User: What chemical problem does this site pose for a binder?

Model: The target, the thiamine biosynthesis protein ThiS from a Candidatus Bathyarchaeota archaeon, presents hydrophobic side chains among charged residues and glycine-containing loops. A binder has to cover the greasy parts while replacing the hydrogen bonds that polar groups otherwise make with water. All structures and binding effects here are computed predictions, not experimental measurements.

User: The target sequence is: MSKEERIQPVKIIIPKNEKSLRNLLKENNVLIQVKNGHRIVLMEGKSLTDLDQVIPLGKKIVVISFSVLGGG

The starting nanobody, numbered sequentially along its chain, is: QVQLQESGGGSVQAGGSLTLSCAASGYTDNTYIIGWFRQAPGKENEGVAAIVSRDNGTTYADSVKGRFTISRDNAKDTVYLRMNSLKPEDTAIYYCASIVLLEDGETVRTYWGQGTQVTVSS

The predicted pose of the binder on its target:
Amino acid sequence: MSKEERIQPVKIIIPKNEKSLRNLLKENNVLIQVKNGHRIVLMEGKSLTDLDQVIPLGKKIVVISFSVLGGG
Amino acid sequence: QVQLQESGGGSVQAGGSLTLSCAASGYTDNTYIIGWFRQAPGKENEGVAAIVSRDNGTTYADSVKGRFTISRDNAKDTVYLRMNSLKPEDTAIYYCASIVLLEDGETVRTYWGQGTQVTVSS
């Protein structure tokens, strides 16, 4: 069976206070993987690339891993 | 149901170029990421490049930045990986893969193509 079921390829982050994307990703241990292109960050279906942009309280951030999906 | 079919693999000398294509079908209106992974003998699978359907945002692995370009033909749902300045280390099976974000915004489904071999001779 080559179709892969999800094994934590997605991390959902909902900030409990307003903070920069950089700090949010750092707190969740994914900043390095985002900076080196191994993970993609989405908010409301669109990619986020500005690490200094501020993420409002309660906005859902979806972090998707390409390197973790490699078991295809 | 999403279906992905790669093409364009082959053999090339170091310094050469190849373009891989991924024909995709079966998408709905969901946001999806589509891109390329590769696996070389004796190495872990690695993500190469990806593009986001909604805004065409791109990402690249550090090992290919400046040499590889991902692009998408929106009208045909086809994604391309243009590979320039190829090195023997780029030798691998390249897979087209897609991640579809479902309507709840939290659940994804993943889809993989069958893979296409790229061989770079020194």
């Amino acid at each position: 069976m080559s179709k892969e079921e999800r094994i934590q390829p997605v991390k959902i982050i909902i900030p409990k206070n307003e903070k920069s994307l950089r700090n949010l990703l750092k707190e969740n241990n994914v900043l390095i993987q985002v900076k080196n292109g191994h993970r993609i960050v989405l908010m409301e279906g669109k990619s986020l690339t500005d690490l200094d942009q501020v993420i409002p309280l309660g906005k859902k951030i979806v972090v998707i891993s390409f390197s973790v999906l490699g078991g295809g | 149901q999403v279906q992905l079919q790669e093409s364009g693999g082959g053999s090339v000398q170091a310094g050469g170029s190849l373009t891989l294509s991924c024909a995709a079908s079966g998408y709905t209106d969901n946001t999806y990421i589509i891109g390329w992974f590769r696996q070389a003998p004796g190495k872990e699978n690695e993500g190469v490049a990806a593009i986001v359907s909604r805004d065409n945002g791109t990402t690249y692995a550090d090992s290919v930045k400046g040499r590889f370009t991902i692009s998408r033909d929106n009208a045909k749902d086809t994604v391309y990986l243009r590979m320039n300045s190829l090195k023997p280390e780029d030798t691998a099976i390249y897979y087209c893969a897609s991640i579809v974000l479902l309507e709840d915004g939290e659940t994804v489904r993943t889809y993989w193509g069958q893979g296409t071999q790229v061989t770079v001779s020194s």

Does D55A render this binder less effective at binding the target?

Model: Yes, it is predicted to be less effective. In CDR2, D55 rests against target K46 and hydrogen-bonds to target S47, including its backbone. Alanine's side chain cannot make such bonds, which may explain why no reliable pose emerges. The starting design remains the current lead.

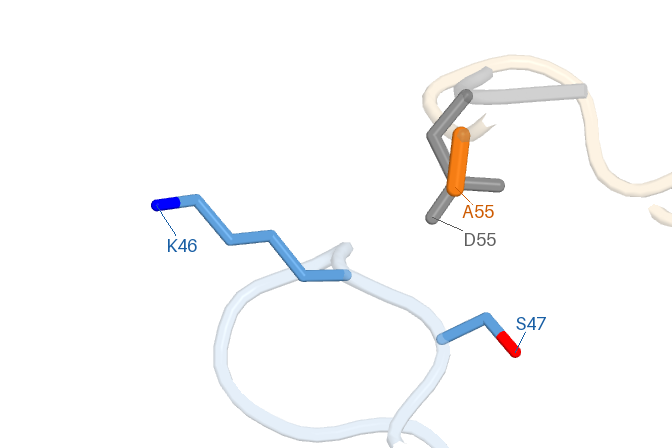
D55A beside target K46 and S47, with the old side chain gray, the new one orange and target residues blue. These views use one predicted model apiece and draw its polar contacts as dashes; the text counts only contacts that most of the models share.

User: Tell me if I33V+R54N+T59L compromises binding.

Model: Yes, predicted binding is compromised. Binder I33 in CDR1 covers target I40 and I64, while CDR2's R54 and T59 meet target G45 and I40. Reshaping both contacts with I40 may spoil the fit, but the pose is uncertain and no single mutation can be blamed.

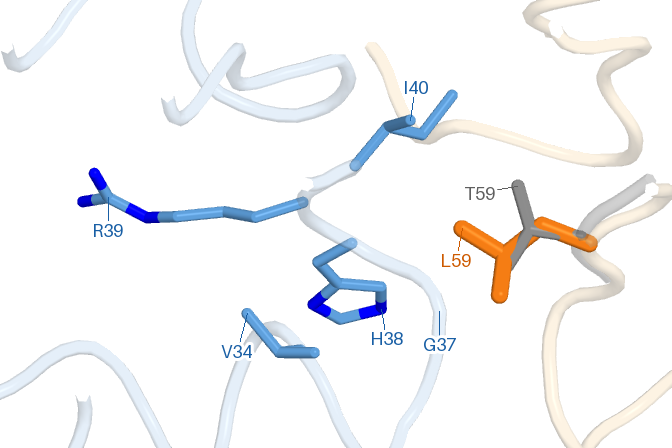
T59L overlaid on the earlier pose, near target G37, H38, R39 and I40.

User: How does D55N+I99Y+Y111N compare with the current lead in affinity?

Model: It outperforms the lead in the prediction and replaces it. Binder N55 keeps the hydrogen bond to the target's S47 backbone. In CDR3, I99 lies against target I64, whereas Y99 also reaches F66 and hydrogen-bonds to the S65 backbone. Position 111 only grazes the target, at K3 before and E5 after. An aromatic ring plausibly suits the hydrophobic patch, though the mutations share the credit.

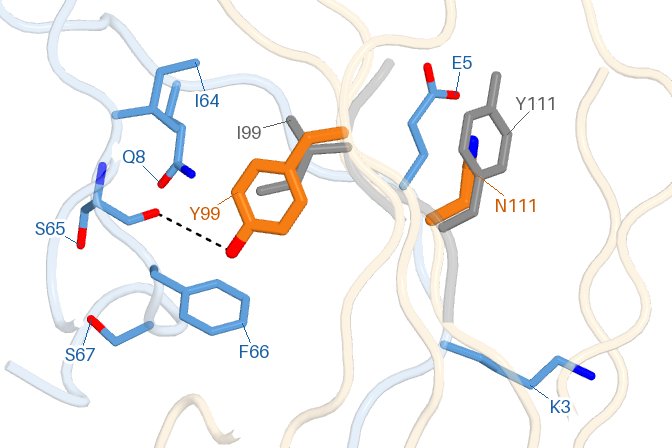
I99Y+Y111N with target K3, E5, I64, S65 and F66.

User: Explain whether T58G+T107I+V108L gains or loses affinity.

Model: It loses predicted affinity, and the pose shifts. In the lead, CDR3's V108 pairs backbone to backbone with target Q8 and nestles against V10 and I64. L108 instead meets target E5 and R6, while binder residue 107 moves from target Q8 to I7 and I64. CDR2's position 58 gives up a faint touch on target T49. CDR3 seems to slip into a less favorable alignment along the target strand.

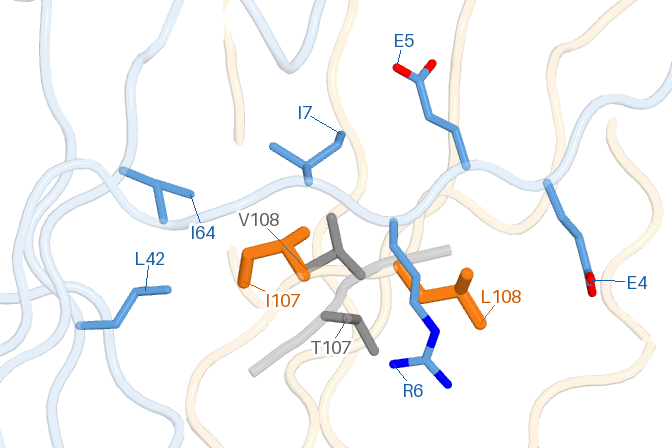
V108L+T107I near target E5, R6, I7 and I64, with the old binder overlaid on the new pose.

User: Does N55Q make the binder less effective?

Model: Yes, far less effective in the model, with no dependable pose. Glutamine keeps the amide but adds a carbon, so the hydrogen bond to the target's S47 backbone probably requires a shorter reach.

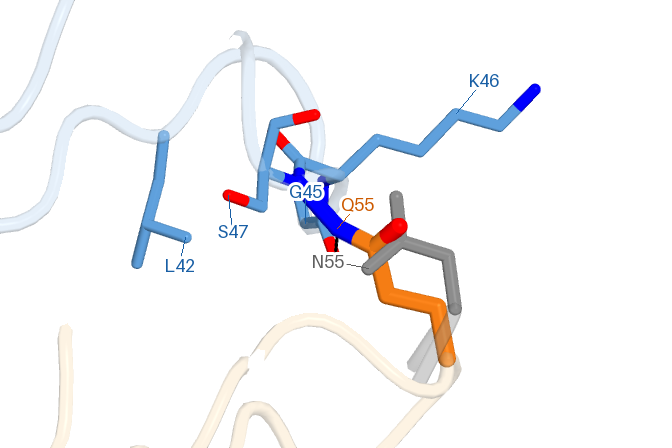
N55Q near target L42, G45, K46 and S47.

User: Tell me if Y32V+R54M+Y99W compromises binding.

Model: Yes, predicted binding suffers severely. Binder Y32, in CDR1, and R54 both lean on target G45, and Y99 covers target I64 and F66. Smaller side chains may leave G45 exposed, or tryptophan may crowd the patch, but without a settled pose these remain guesses.

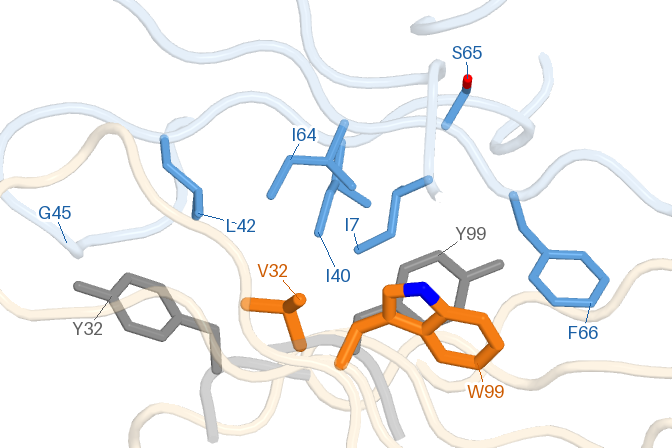
Y99W+Y32V with target G45, I64, S65 and F66.

User: How does R54Y compare with the current lead?

Model: It falls far short in predicted affinity and cannot be placed reliably. Binder R54 lies against target G45, next to the acidic E44. A flexible, positive side chain may suit that loop better than a rigid ring, although the modest contact alone does not explain so large a loss.

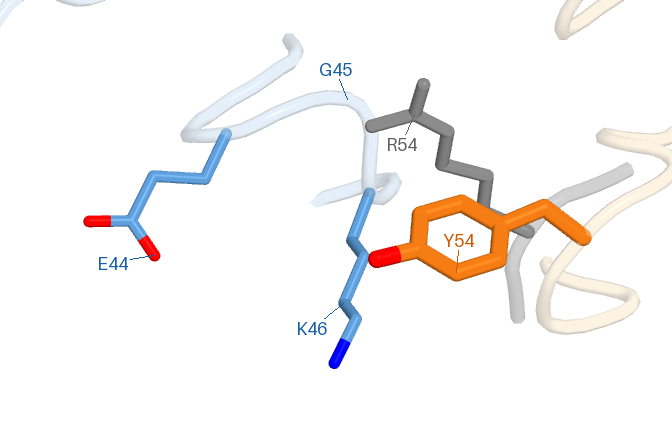
R54Y overlaid on the earlier pose, beside target E44, G45 and K46.

User: Does R109K gain or lose affinity?

Model: Neither; predicted affinity is roughly conserved. Like arginine, lysine at this CDR3 position forms a salt bridge with target E5 and lies along I7. A positive charge on a long chain appears sufficient. The lead keeps R109.

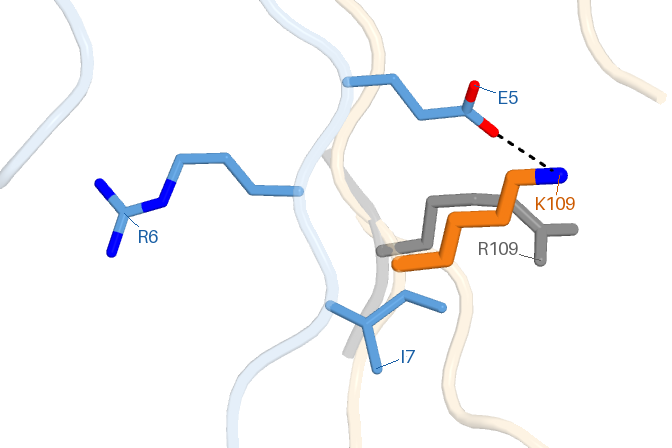
R109K with target E5, R6 and I7.

User: Does I33S+V52F+Y99R render the binder less effective?

Model: Yes, much less so by prediction, and its placement is unresolved. Binder I33 contacts target I40, CDR2's V52 fits against target L42, K46 and S47, and Y99 covers target I64 and F66. Serine and arginine bring polarity to hydrophobic surfaces, while phenylalanine adds bulk. Any of these could be responsible.

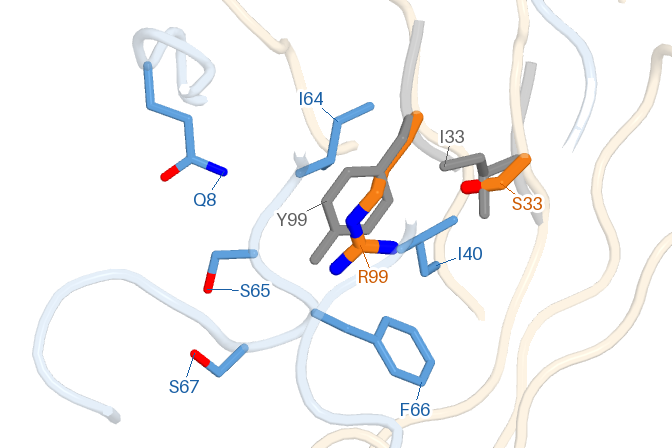
Y99R+I33S overlaid on the earlier pose, near target I40, I64 and F66.

User: Tell me if G57V+T59I+V108I compromises binding.

Model: Yes, heavily, according to the model, which finds no convincing pose. In the lead, CDR2's G57 brushes target S47, T59 meets target G37 and I40, and V108 sits among target Q8, V10 and I64. All these side chains grow, so crowding is a plausible cause.

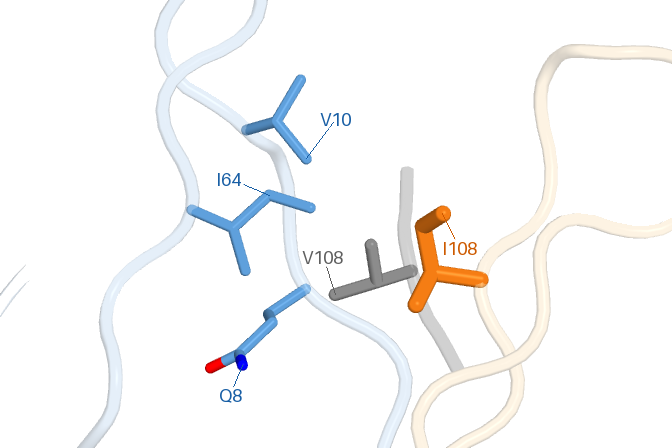
V108I overlaid on the earlier pose, with target Q8, V10 and I64.

User: How does Y99L+L102N+R109H compare in affinity?

Model: It is predicted to fall well below the lead, with an uncertain pose. These CDR3 mutations remove the ring over target I64 and F66, make a light contact with target I7 polar, and give target E5 a mostly neutral histidine as its partner. Losing the ring or the salt bridge could each matter.

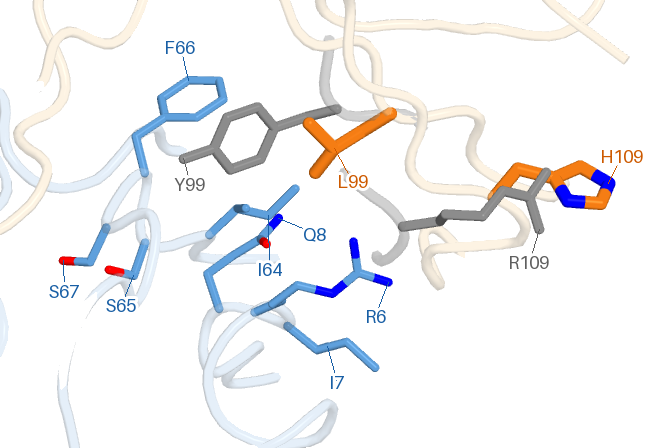
Y99L+R109H near target I7, I64, S65 and F66.

User: Explain whether L101N gains or loses affinity.

Model: It loses a great deal of predicted affinity, and no clear pose remains. Binder L101 only skims target V10, so the contacts do not account for this. The leucine might support the shape of CDR3.

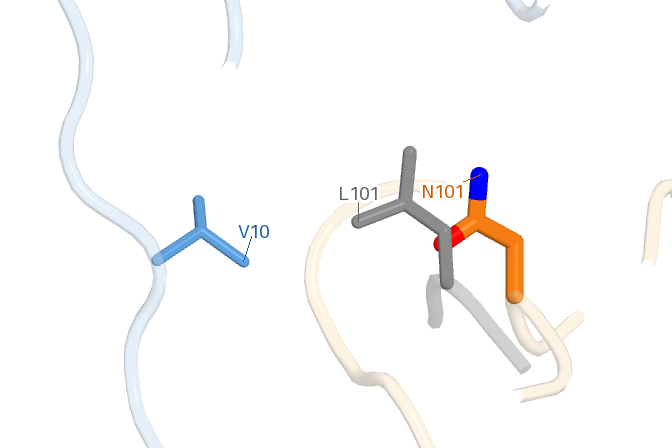
L101N overlaid on the earlier pose, beside target V10.

User: Does G105Y make the binder less effective?

Model: Yes, less effective in the prediction. In CDR3, G105 makes a backbone hydrogen bond to target K60. Tyrosine loses it and only brushes target V10, I12, E44, G45 and V62. Binder E106 gains a salt bridge to target K60, apparently without compensating. Glycine may permit a loop shape that tyrosine resists.

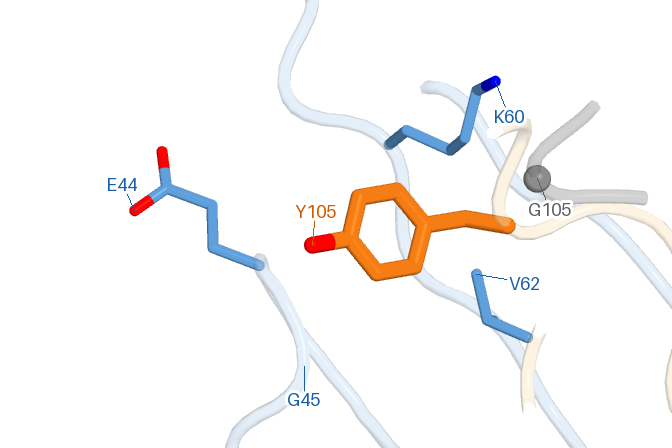
G105Y with target E44, G45, K60 and V62.

User: Tell me if N56D+T107S+T110I compromises binding.

Model: It doesn't; it greatly strengthens predicted binding, and this variant becomes the current lead. CDR3's I110 retains threonine's backbone pairing with target R6 and adds packing against Q8. Binder S107 touches target Q8 more lightly than threonine does, and CDR2's position 56 has no steady contact either way. Binder L102 and W112 also pick up target I7 and E4, respectively. A closer fit along this strand may explain the gain, but no mutation is isolated.

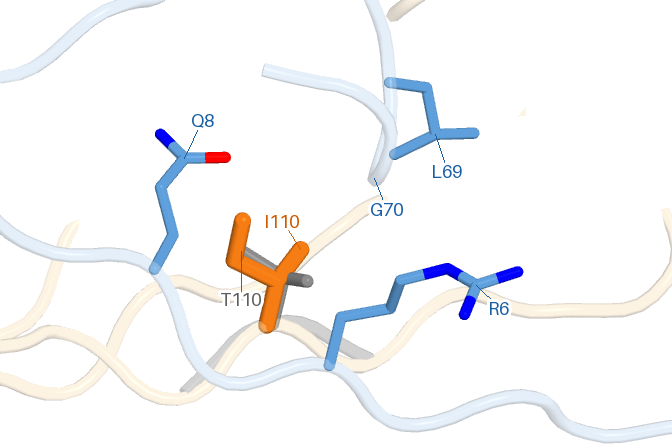
T110I with target R6, Q8, L69 and G70.

User: How does A50V+Y99F+V108L compare with the current lead?

Model: It falls far short in modelled affinity and has no trustworthy pose. CDR2's A50 and CDR3's Y99 both contact target F66, and V108 contacts target Q8, V10 and I64. Enlarging positions 50 and 108 may overfill these spaces. Y99 no longer shows its bond to target S65 in this lead, so the cost of removing the hydroxyl is unclear.

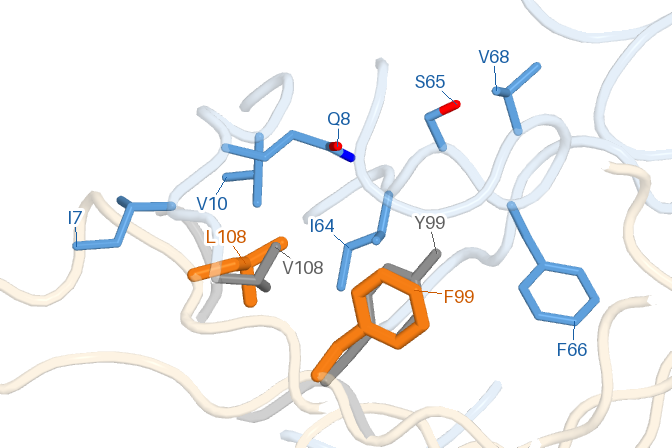
V108L+Y99F overlaid on the earlier pose, near target Q8, V10, I64 and F66.

User: Does S53N gain or lose affinity?

Model: It gains predicted affinity and is carried forward as the lead. Neither residue at this CDR2 position contacts the target steadily. Elsewhere, binder A97 gains target L69, while R54, E106 and V108 lose contacts with target E44, I12 and V10, respectively. The contacts offer no clear explanation; an effect on loop shape is possible.

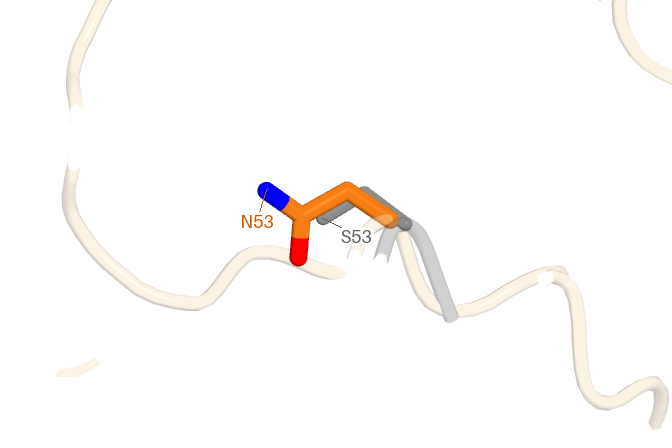
S53N, with no target residue close enough to be drawn.

User: Does N30S+N55D+I110T render the binder less effective?

Model: Yes, far less effective in the model, with the pose in doubt. CDR1's N30 has no steady contact. The other mutations restore starting residues, putting a charge back beside target S47 and removing the isoleucine that lies against target Q8. This fits a benefit from N55 or I110 without separating them.

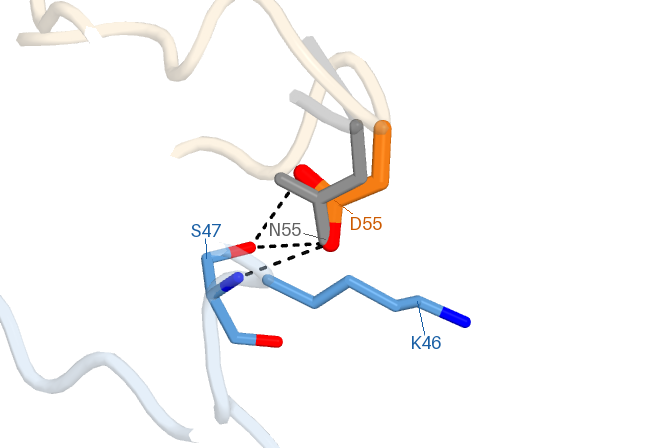
N55D beside target K46 and S47.

User: Tell me if R54L+Y99V+E106S compromises binding.

Model: Yes, predicted binding drops sharply, and no firm pose is found. The binder loses its arginine at target G45 and its ring over target I64 and F66. E106 pairs with target V10 through its backbone, which serine could also do, so the other mutations are likelier suspects.

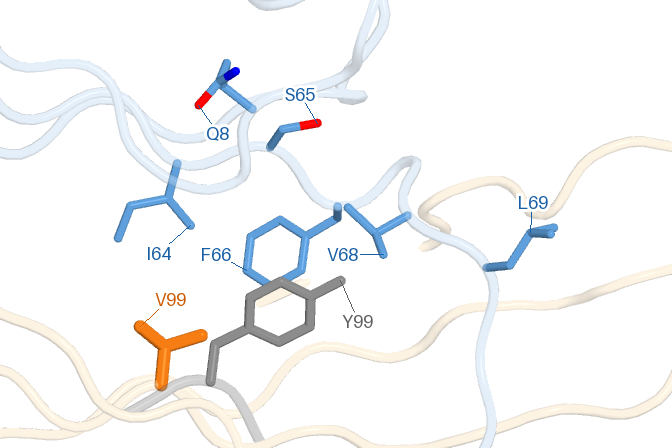
Y99V near target I64, S65, F66 and V68.

User: Which design is best overall?

Model: The one carrying S53N+D55N+N56D+I99Y+T107S+T110I+Y111N. It is predicted to bind far better than the start, with a confidently modelled interface.

Its sequence is: QVQLQESGGGSVQAGGSLTLSCAASGYTDNTYIIGWFRQAPGKENEGVAAIVNRNDGTTYADSVKGRFTISRDNAKDTVYLRMNSLKPEDTAIYYCASYVLLEDGESVRINWGQGTQVTVSS

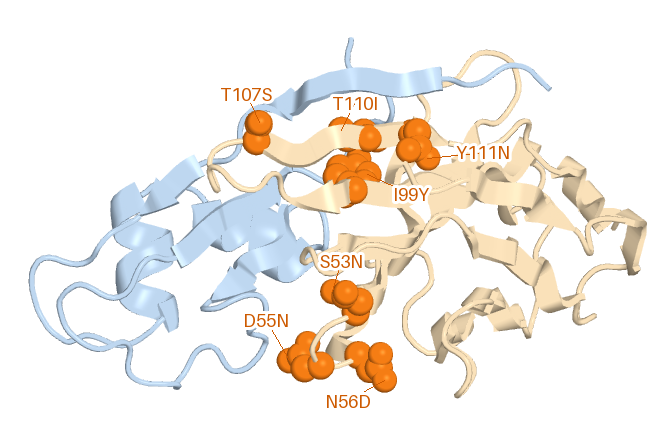
The final complex, with the target pale blue, the binder pale orange and side chains that differ from the start as orange spheres.

User: What does this target want from a binder?

Model: The predictions favor a CDR3 that pairs its backbone with the target's, joining binder E106, V108 and I110 to target V10, Q8 and R6. The preferred side chains are valine at 108, isoleucine at 110 and arginine or lysine at 109, facing target E5.

They also favor hydrophobic cover, with binder Y99 on target I64 and F66, A50 on F66, I33 on I40 and V52 on L42. Framework F37 and W112 contact the target's tail around L69, though neither is varied. Evidence for the preferred side chains at 33, 50, 52, 99, 108 and 110 comes only from combined mutations.

At the target's G45 to S47 loop, the predictions favor binder R54 and a short hydrogen-bonding residue at 55, with N53 nearby. They argue against alanine or glutamine at 55, tyrosine at 54 or 105, asparagine at 101 and, more tentatively, extra bulk at 59 or 108.